A binder for this site on a MoaD/ThiS family protein faced a problem of mixed chemistry. Acidic and basic side chains lay among prolines, aliphatic patches and the tryptophans of an N-terminal loop, so an antibody Fv had to cover nonpolar surface while accommodating charges of both signs.

Target sequence: MWRSSWPTMTRSRKVKVKIKFFAGLRKFSPDGDGFGELSIEDDSTVADILKALKVPPEKPSIILINGVHGDRDSSINDGDTISVFPPVAGG

Starting Fv: VH: EVQLQQSGAELVKPGASVKLSCTSSGFSSVLYSIQWVKQRPEEGLEWIGRILPLTGTAKYDPKFQGKATITVDTSSNTAYLQLNSLTSEDTALYYCTRETVYRGKTYIYWGQGTLVTVSA VL: DIQMTQSPASLSASVGETVTITCRASGNVYSFLSWFQQKQGKSPQLLVYSVNKLADGVPSRFSGSGSGTQYSLKINSLQPEDFGTYYCQHSGVDGDTFGGGTKLEIK

Predicted complex (target, then binder):
């Protein structure tokens, strides 16, 4: 059988981030209330967080990092707030 | 090396409770989930539930509501599955799994399984 | 709840053959569909995640495909070590579901 290998993690530094989900995405927060505080590796991406929380890639439309437009590949820093919005009606 | 080590086999009487453990080693990630899976002899895999250690929040398949309780002790990297009111239908192998997502990849590791035998 | 219907339940094949195993979901599973292999007496192991991505160390003769409600695992040029039982799994915010399994036996 094939052997699964642990990813090579060159760092163990952790950052704390806040994540906010809006409208129908609120159910994907850790407790289902639209908010979460996460401790994660500092080279994790927004996409990693969303996948770990089982957010379908089709559902988020807008991602803000500290109120500024970001995307799924955005890097994160300690103390960042990530806000995730669904598509508005009509686009 | 990543390993999930489960507690030893259990031989228990109907009506009793049992608590199984699953200890992770070789991990450095904090963004993960732990799941428990049941497999009766010569049968398929049944998902019991999942816990997010970050919040301690667990979710269960409806069949296991009231039967199973999943908890985690993050200081020892150990997850637990408690099974209540055991019957012969609970005789099975119980696996733990650990899922993590890192840089676009998903890693899922399985423990060796713990056999629970419910016998009068 | 998403139900996963896996077919066939069993399959006989010879070394060197190509086989396909399918899973049908009762609803959209998006990208949260995985495949596992379980050899007799062993724990399951991840083969494919996110529909079509191979786990590290899995040979390229394995491939996953599908979208919407229909998904497949293809094994090209079967090797002796490929015989065993295969399961698909959906993962979602409300819970996970395994398919019923496909036992792949040597002909």
């Amino acid at each position: 059988m094939w052997r699964s290998s642990w990813p090579t993690m060159t760092r163990s530094r952790k950052v704390k981030v806040k994540i906010k989900f809006f409208a129908g995405l609120r159910k994907f927060s850790p407790d289902g209330d639209g908010f979460g505080e996460l401790s994660i590796e500092d080279d994790s991406t927004v996409a990693d967080i969303l996948k770990a929380l089982k957010v379908p890639p089709e559902k988020p439309s807008i991602i803000l990092i500290n109120g500024v437009h970001g995307d799924r590949d955005s890097s994160i820093n300690d103390g960042d707030t990530i806000s995730v919005f669904p598509p508005v009606a009509g686009g | 090396e990543v390993q999930l080590q489960q507690s030893g086999a259990e031989l228990v009487k109907p009506g009793a409770s049992v608590k199984l453990s699953c200890t992770s080693s070789g991990f450095s990630s904090v963004l993960y989930s732990i799941q428990w899976v049941k497999q009766r002899p010569e049968e398929g895999l049944e998902w019991i539930g999942r816990i997010l250690p970050l919040t301690g929040t667990a979710k269960y398949d409806p069949k296991f509501q009231g039967k199973a309780t999943i908890t985690v002790d993050t200081s020892s990297n150990t997850a637990y599955l408690q099974l209540n009111s055991l019957t012969s239908e609970d005789t099975a192998l119980y696996y733990c799994t650990r899922e993590t997502v890192y840089r676009g990849k998903t890693y899922i590791y399985w423990g060796q399984g713990t056999l629970v035998t419910v016998s009068a | 709840d998403i139900q996963m219907t896996q077919s066939p339940a069993s399959l006989s094949a010879s070394v060197g053959e190509t086989v396909t195993i399918t899973c049908r979901a009762s609803g959209n599973v998006y990208s949260f569909l995985s495949w596992f292999q379980q050899k007799q007496g062993k724990s399951p192991q991840l083969l494919v995640y996110s529909v079509n991505k191979l786990a590290d160390g899995v040979p390229s003769r394995f491939s996953g495909s599908g979208s919407g409600t229909q998904y497949s695992l293809k094994i090209n040029s079967l090797q002796p070590e490929d015989f065993g039982t295969y399961y698909c799994q959906h993962s979602g915010v409300d819970g996970d579901t395994f398919g019923g399994g496909t036992k792949l036996e040597i002909k």

All structures and binding changes described here came from computation, with no laboratory measurement. Residues are numbered sequentially along each chain, without an antibody numbering scheme. Binder residues carry the prefix VH or VL, and unprefixed residues belong to the target. Each candidate was built on, and compared with, the template, meaning the best design up to that point.

## Candidate 1: VL Y30->D

VL Y30, in CDR-L1, lay against the target loop residues P56, E58 and K59. With aspartate in its place, predicted affinity decreased. The new side chain packed only on P56 and brought a negative charge close to E58. Lost ring surface and charge repulsion probably both contributed, and the template was kept.

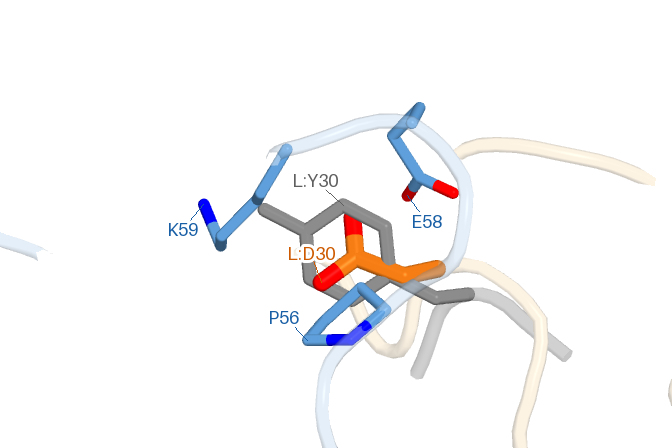
VL Y30->D beside target P56, E58 and K59, with the old side chain in gray, the new one in orange and target residues in blue. These views use one predicted model apiece and draw its polar contacts as dashes; the text goes by what most predictions agree on, which may be fewer bonds.

## Candidate 2: VH Y107->I and VL S91->M

VH Y107 in CDR-H3 rested on P7, while VL S91 in CDR-L3 packed against K54. Mutating both produced a large decrease in predicted affinity. VH I107 touched W6 and P7, but VL M91 only grazed K54, and VH S29 and VH T100 lost contact with W6. Methionine may have fitted poorly beside the lysine, or the ring may have been missed; the pair could not separate these explanations.

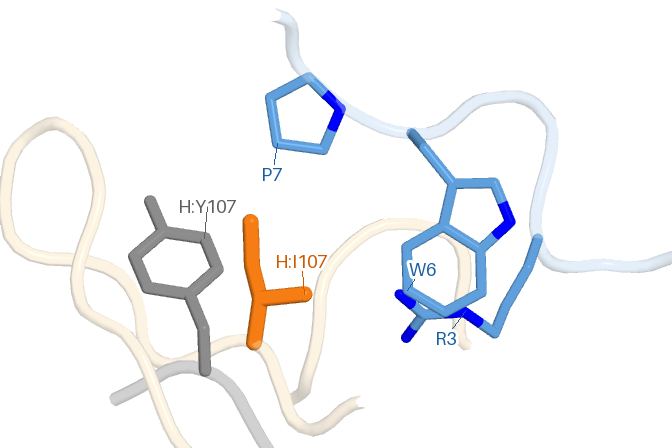
VH Y107->I with target R3, W6 and P7, the old binder superimposed on the new pose.

## Candidate 3: VH S29->Q and VH L52->H

VH S29 in CDR-H1 packed on W6 and hydrogen-bonded to E41, whereas VH L52 in CDR-H2 only brushed P30. Predicted affinity decreased sharply. VH Q29 hardly reached E41, VH H52 found no stable partner, and packing on L38 and M9 disappeared elsewhere. Losing the serine's interactions was a plausible cause, though the histidine could have shared responsibility.

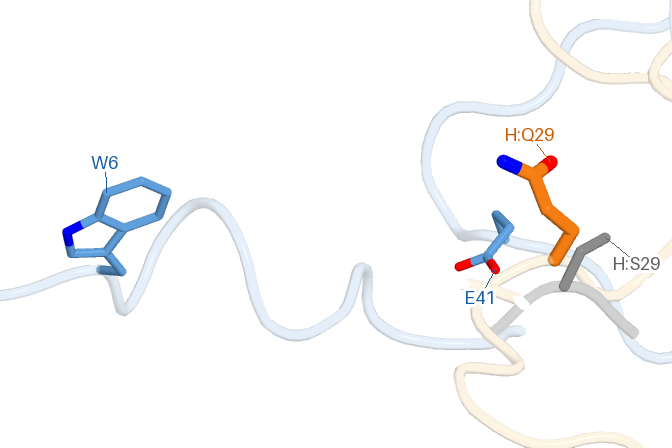
VH S29->Q with target W6 and E41.

## Candidate 4: VL S50->R

VL S50, in CDR-L2, made marginal contact with K51 on a target helix. Arginine here decreased predicted affinity steeply. It packed against K51, placing two positive charges together, and the hydrogen bond from VH T57 to D31 was lost. Repulsion likely outweighed whatever the added contact offered.

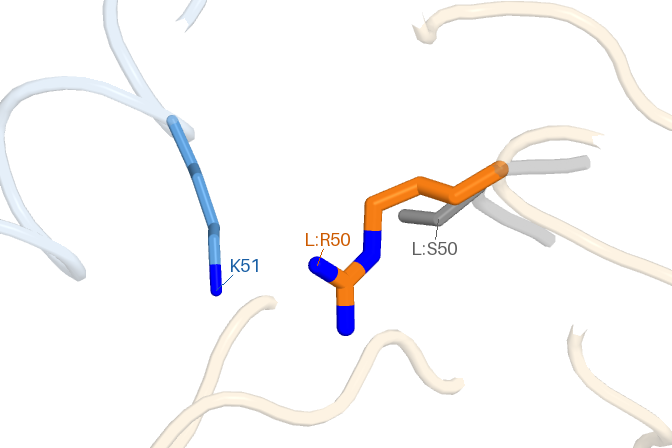
VL S50->R next to target K51.

## Candidate 5: VH L54->V

VH L54, in CDR-H2, packed on the strand residue L38. Predicted affinity increased when it was shortened to valine. VH V54 still packed on L38, while several VL framework contacts with W2 dropped away. A compact branched side chain may have sat more comfortably against the strand, but the contacts did not explain the gain. This candidate became the template.

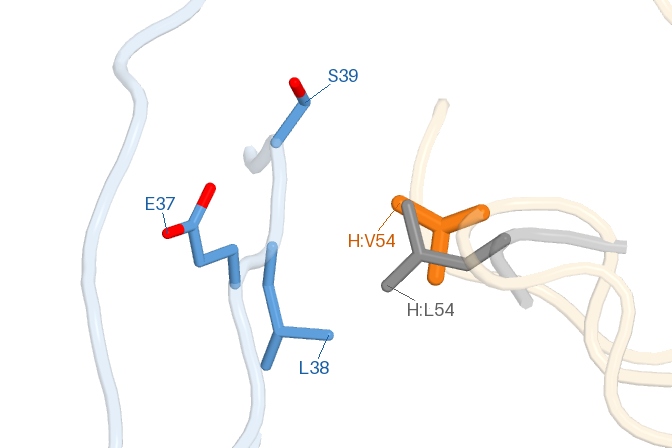
VH L54->V with target E37, L38 and S39.

## Candidate 6: VH Y107->V

In the new template, the ring of VH Y107 lay on both W6 and P7. The mutation brought a decrease in predicted affinity, and valine kept no consistent contact with the target. It was probably too short to reach a surface where tyrosine could pack ring against ring.

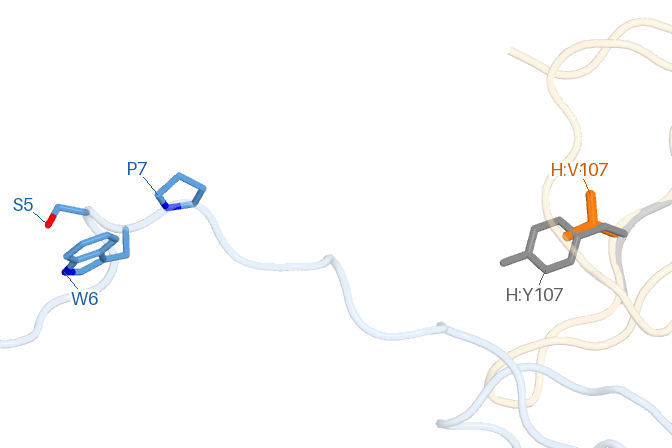
VH Y107->V with target S5, W6 and P7.

## Candidate 7: VH V30->T

VH V30 in CDR-H1 packed against the strand residues K14, S39 and I40, and its backbone hydrogen-bonded to E41. Predicted affinity was essentially unchanged. Threonine, similar in shape but bearing a hydroxyl, kept the K14 contact and hydrogen-bonded to the S39 backbone, while giving up I40 and E41. The polar gain apparently balanced the losses, and valine stayed in the template.

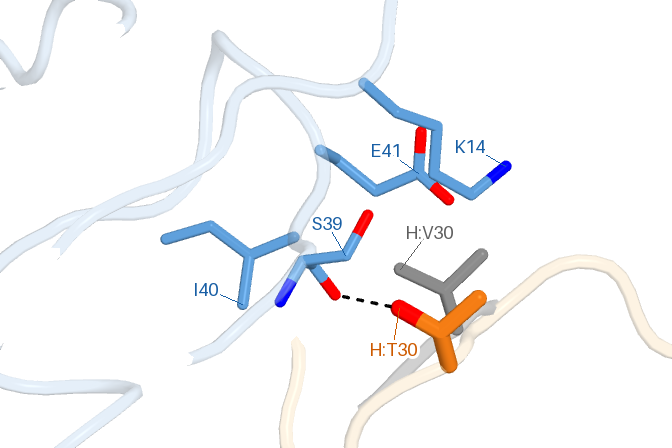
VH V30->T with target K14, S39, I40 and E41.

## Candidate 8: VH G104->S and VL F32->Y

The backbone of VH G104 in CDR-H3 hydrogen-bonded to D48, and VL F32 in CDR-L1 lay across K51, K54, V55 and P56. Together, the mutations decreased predicted affinity. VH S104 preserved the D48 bond, and VL Y32 gained a hydrogen bond to the V55 backbone but no longer packed on P56. That lost packing might have mattered, although neither mutation was tested alone.

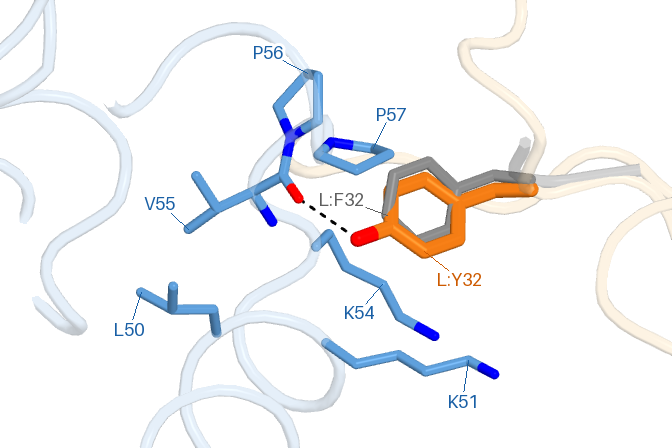
VL F32->Y with target L50, K51, K54, V55, P56 and P57.

## Candidate 9: VH S29->Y and VH V30->T

In this template VH S29 scarcely touched E41, while VH V30 packed on K14, S39 and I40 and made its backbone bond to E41. The result was an increase in predicted affinity. VH Y29 packed on W6, M9 and E41 and hydrogen-bonded to S44. VH T30 hydrogen-bonded to K14 and E41, keeping both the I40 packing and the backbone bond.

Since threonine alone had been neutral, the gain probably came from tyrosine or from the two residues cooperating. The ring appeared to bridge the N-terminal loop and the strand, which glutamine had not done. Both mutations entered the template.

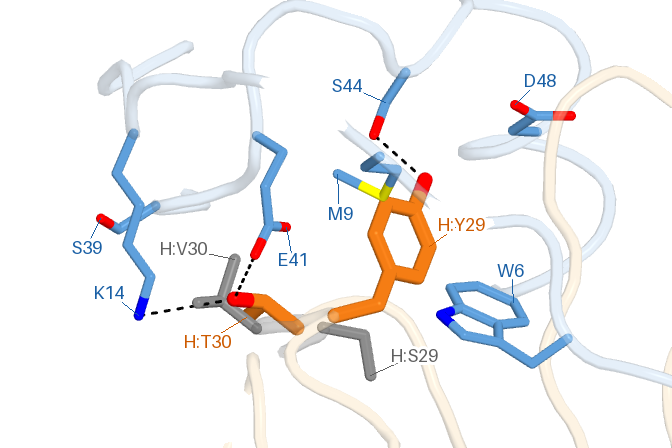
VH S29->Y and VH V30->T with target W6, M9, K14, S39, E41, S44 and D48.

## Candidate 10: VH V101->I and VL F32->Y

VH V101 in CDR-H3 sat against D48 and K51 on the helix, and VL F32 now covered K54, V55 and P56. Predicted affinity held about level. VH I101 also reached A52, and VL Y32 added K51 packing and the V55 backbone bond. However, VH L31 lost A52, and a salt bridge between VH E1 and R3 disappeared. Gains and losses seemed to cancel, so neither mutation was retained.

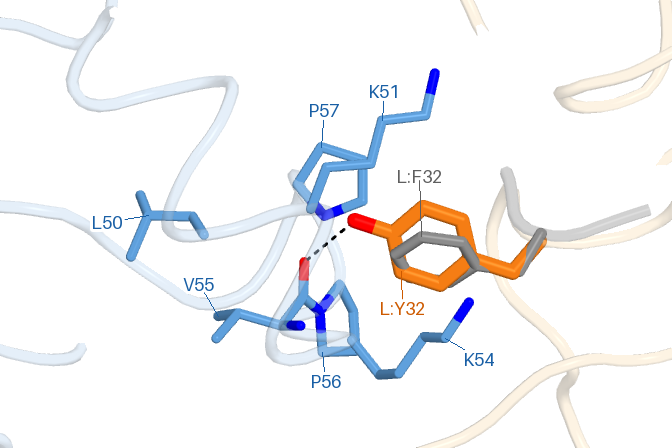
VL F32->Y beside target L50, K51, K54, V55, P56 and P57.

## Candidate 11: VH F27->E

VH F27, in CDR-H1, packed on W6. Exchanging it for glutamate made little difference to predicted affinity. VH E27 still touched W6, although VH Y102 lost that contact and VH Y29 lost M9. This suggested that the ring at VH 27 was dispensable, but the template kept it.

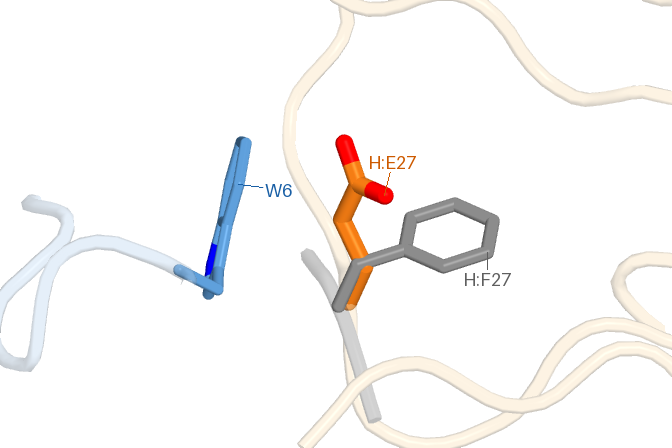
VH F27->E next to target W6.

## Candidate 12: VH T100->Y

VH T100, in CDR-H3, also packed against W6. With tyrosine there, predicted affinity decreased. The binder shifted on the target, VH Y100 met M9 instead, and VH Y29 exchanged W6 and its S44 hydrogen bond for contacts along the strands. The larger side chain likely crowded a space that was already well filled.

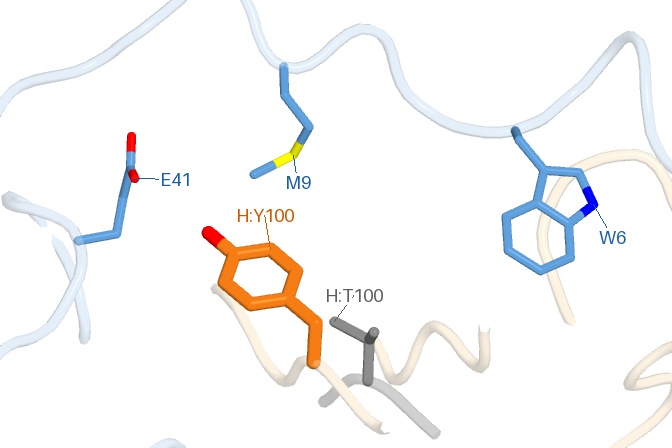
VH T100->Y with target W6, M9 and E41.

## Candidate 13: VH T55->V

VH T55, in CDR-H2, rested on P30. No appreciable change in predicted affinity followed the mutation. Valine kept P30 and added L38, while the positive charge of VH R50 came near K54. The hydroxyl seemed unnecessary, and the extra packing may have been offset by repulsion. The template was unchanged.

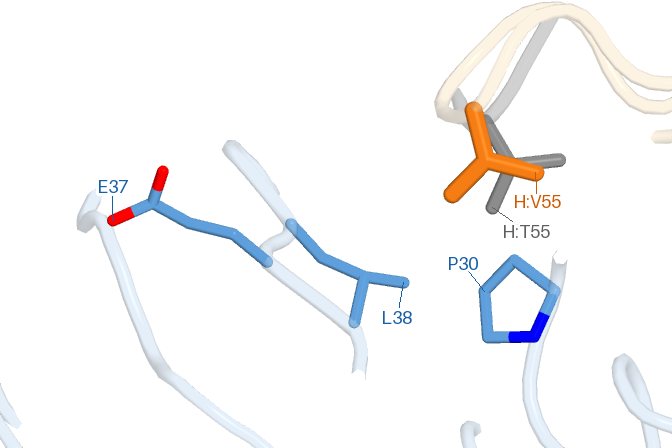
VH T55->V with target P30, E37 and L38.

## Candidate 14: VH G104->S and VL F32->Y

This pair returned on the template carrying VH Y29 and VH T30, where VH G104 bonded to D48 through its backbone and VL F32 packed on K54, V55 and P56. Predicted affinity stayed about the same. The D48 bond survived, and VL Y32 added K51 and the V55 backbone bond, this time keeping P56. Retaining that proline contact may explain the milder result than in candidate 8. The pair was not carried forward.

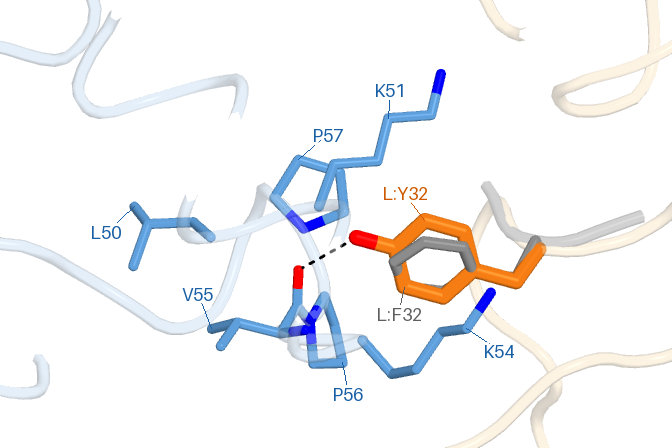
VL F32->Y among target L50, K51, K54, V55, P56 and P57.

## Candidate 15: VH Y102->R and VL F32->Y

VH Y102 in CDR-H3 packed on W6, P7 and D43 and hydrogen-bonded to D43, while VL F32 covered K54, V55 and P56. Predicted affinity decreased greatly. VH R102 formed a salt bridge with D43 but lost the ring's packing, the pose shifted, and VH V2 and VH Y29 came off W6. VL Y32 again bonded to the V55 backbone, touching P57 in place of P56. Because VL Y32 had appeared in two neutral pairs on this template, arginine was the likelier cause, though it was never tested alone.

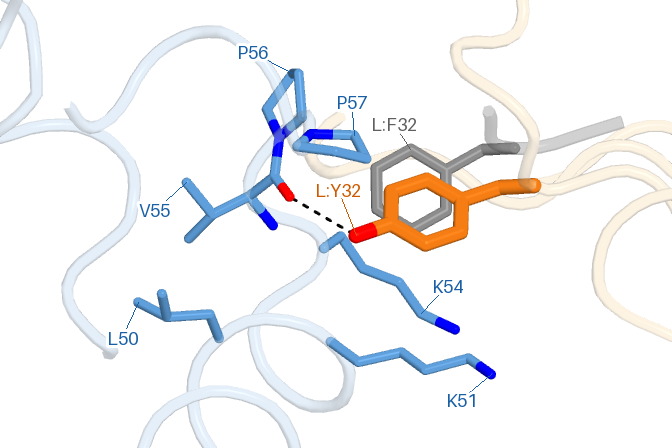
VL F32->Y shown with target L50, K51, K54, V55, P56 and P57.

## What the target asks of a binder

The best design was candidate 9, which carried VH S29->Y, VH V30->T and VH L54->V. Its predicted affinity exceeded that of the starting Fv, and its interface was modelled with confidence.

Final Fv: VH: EVQLQQSGAELVKPGASVKLSCTSSGFSYTLYSIQWVKQRPEEGLEWIGRILPVTGTAKYDPKFQGKATITVDTSSNTAYLQLNSLTSEDTALYYCTRETVYRGKTYIYWGQGTLVTVSA VL: DIQMTQSPASLSASVGETVTITCRASGNVYSFLSWFQQKQGKSPQLLVYSVNKLADGVPSRFSGSGSGTQYSLKINSLQPEDFGTYYCQHSGVDGDTFGGGTKLEIK

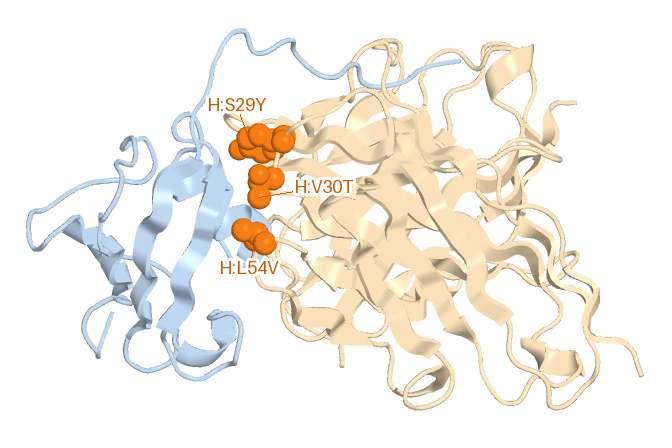
The whole final complex, with the target in pale blue, the binder in pale orange and the side chains that differ from the start as orange spheres.

The predictions favored aromatic cover for W6, P7 and M9, supplied by tyrosines at VH 29, 102 and 107, with a small residue at VH 100 to leave them room. Along the strands they favored compact branched side chains: threonine at VH 30, hydrogen-bonding to K14 and E41 when paired with VH Y29, and valine at VH 54 against L38. The loop from K54 to K59 suited rings at VL 30 and 32. VH L31 on the helix, the VH E99 salt bridge to K54 and the CDR-H3 backbone bonds to D48 also held the modelled interface, although their importance was not tested directly.

The predictions argued against an acid near E58, a base near K51, bulk at VH 100 and a short side chain at VH 107. They also cautioned against trading a well-packed tyrosine for a salt bridge to D43.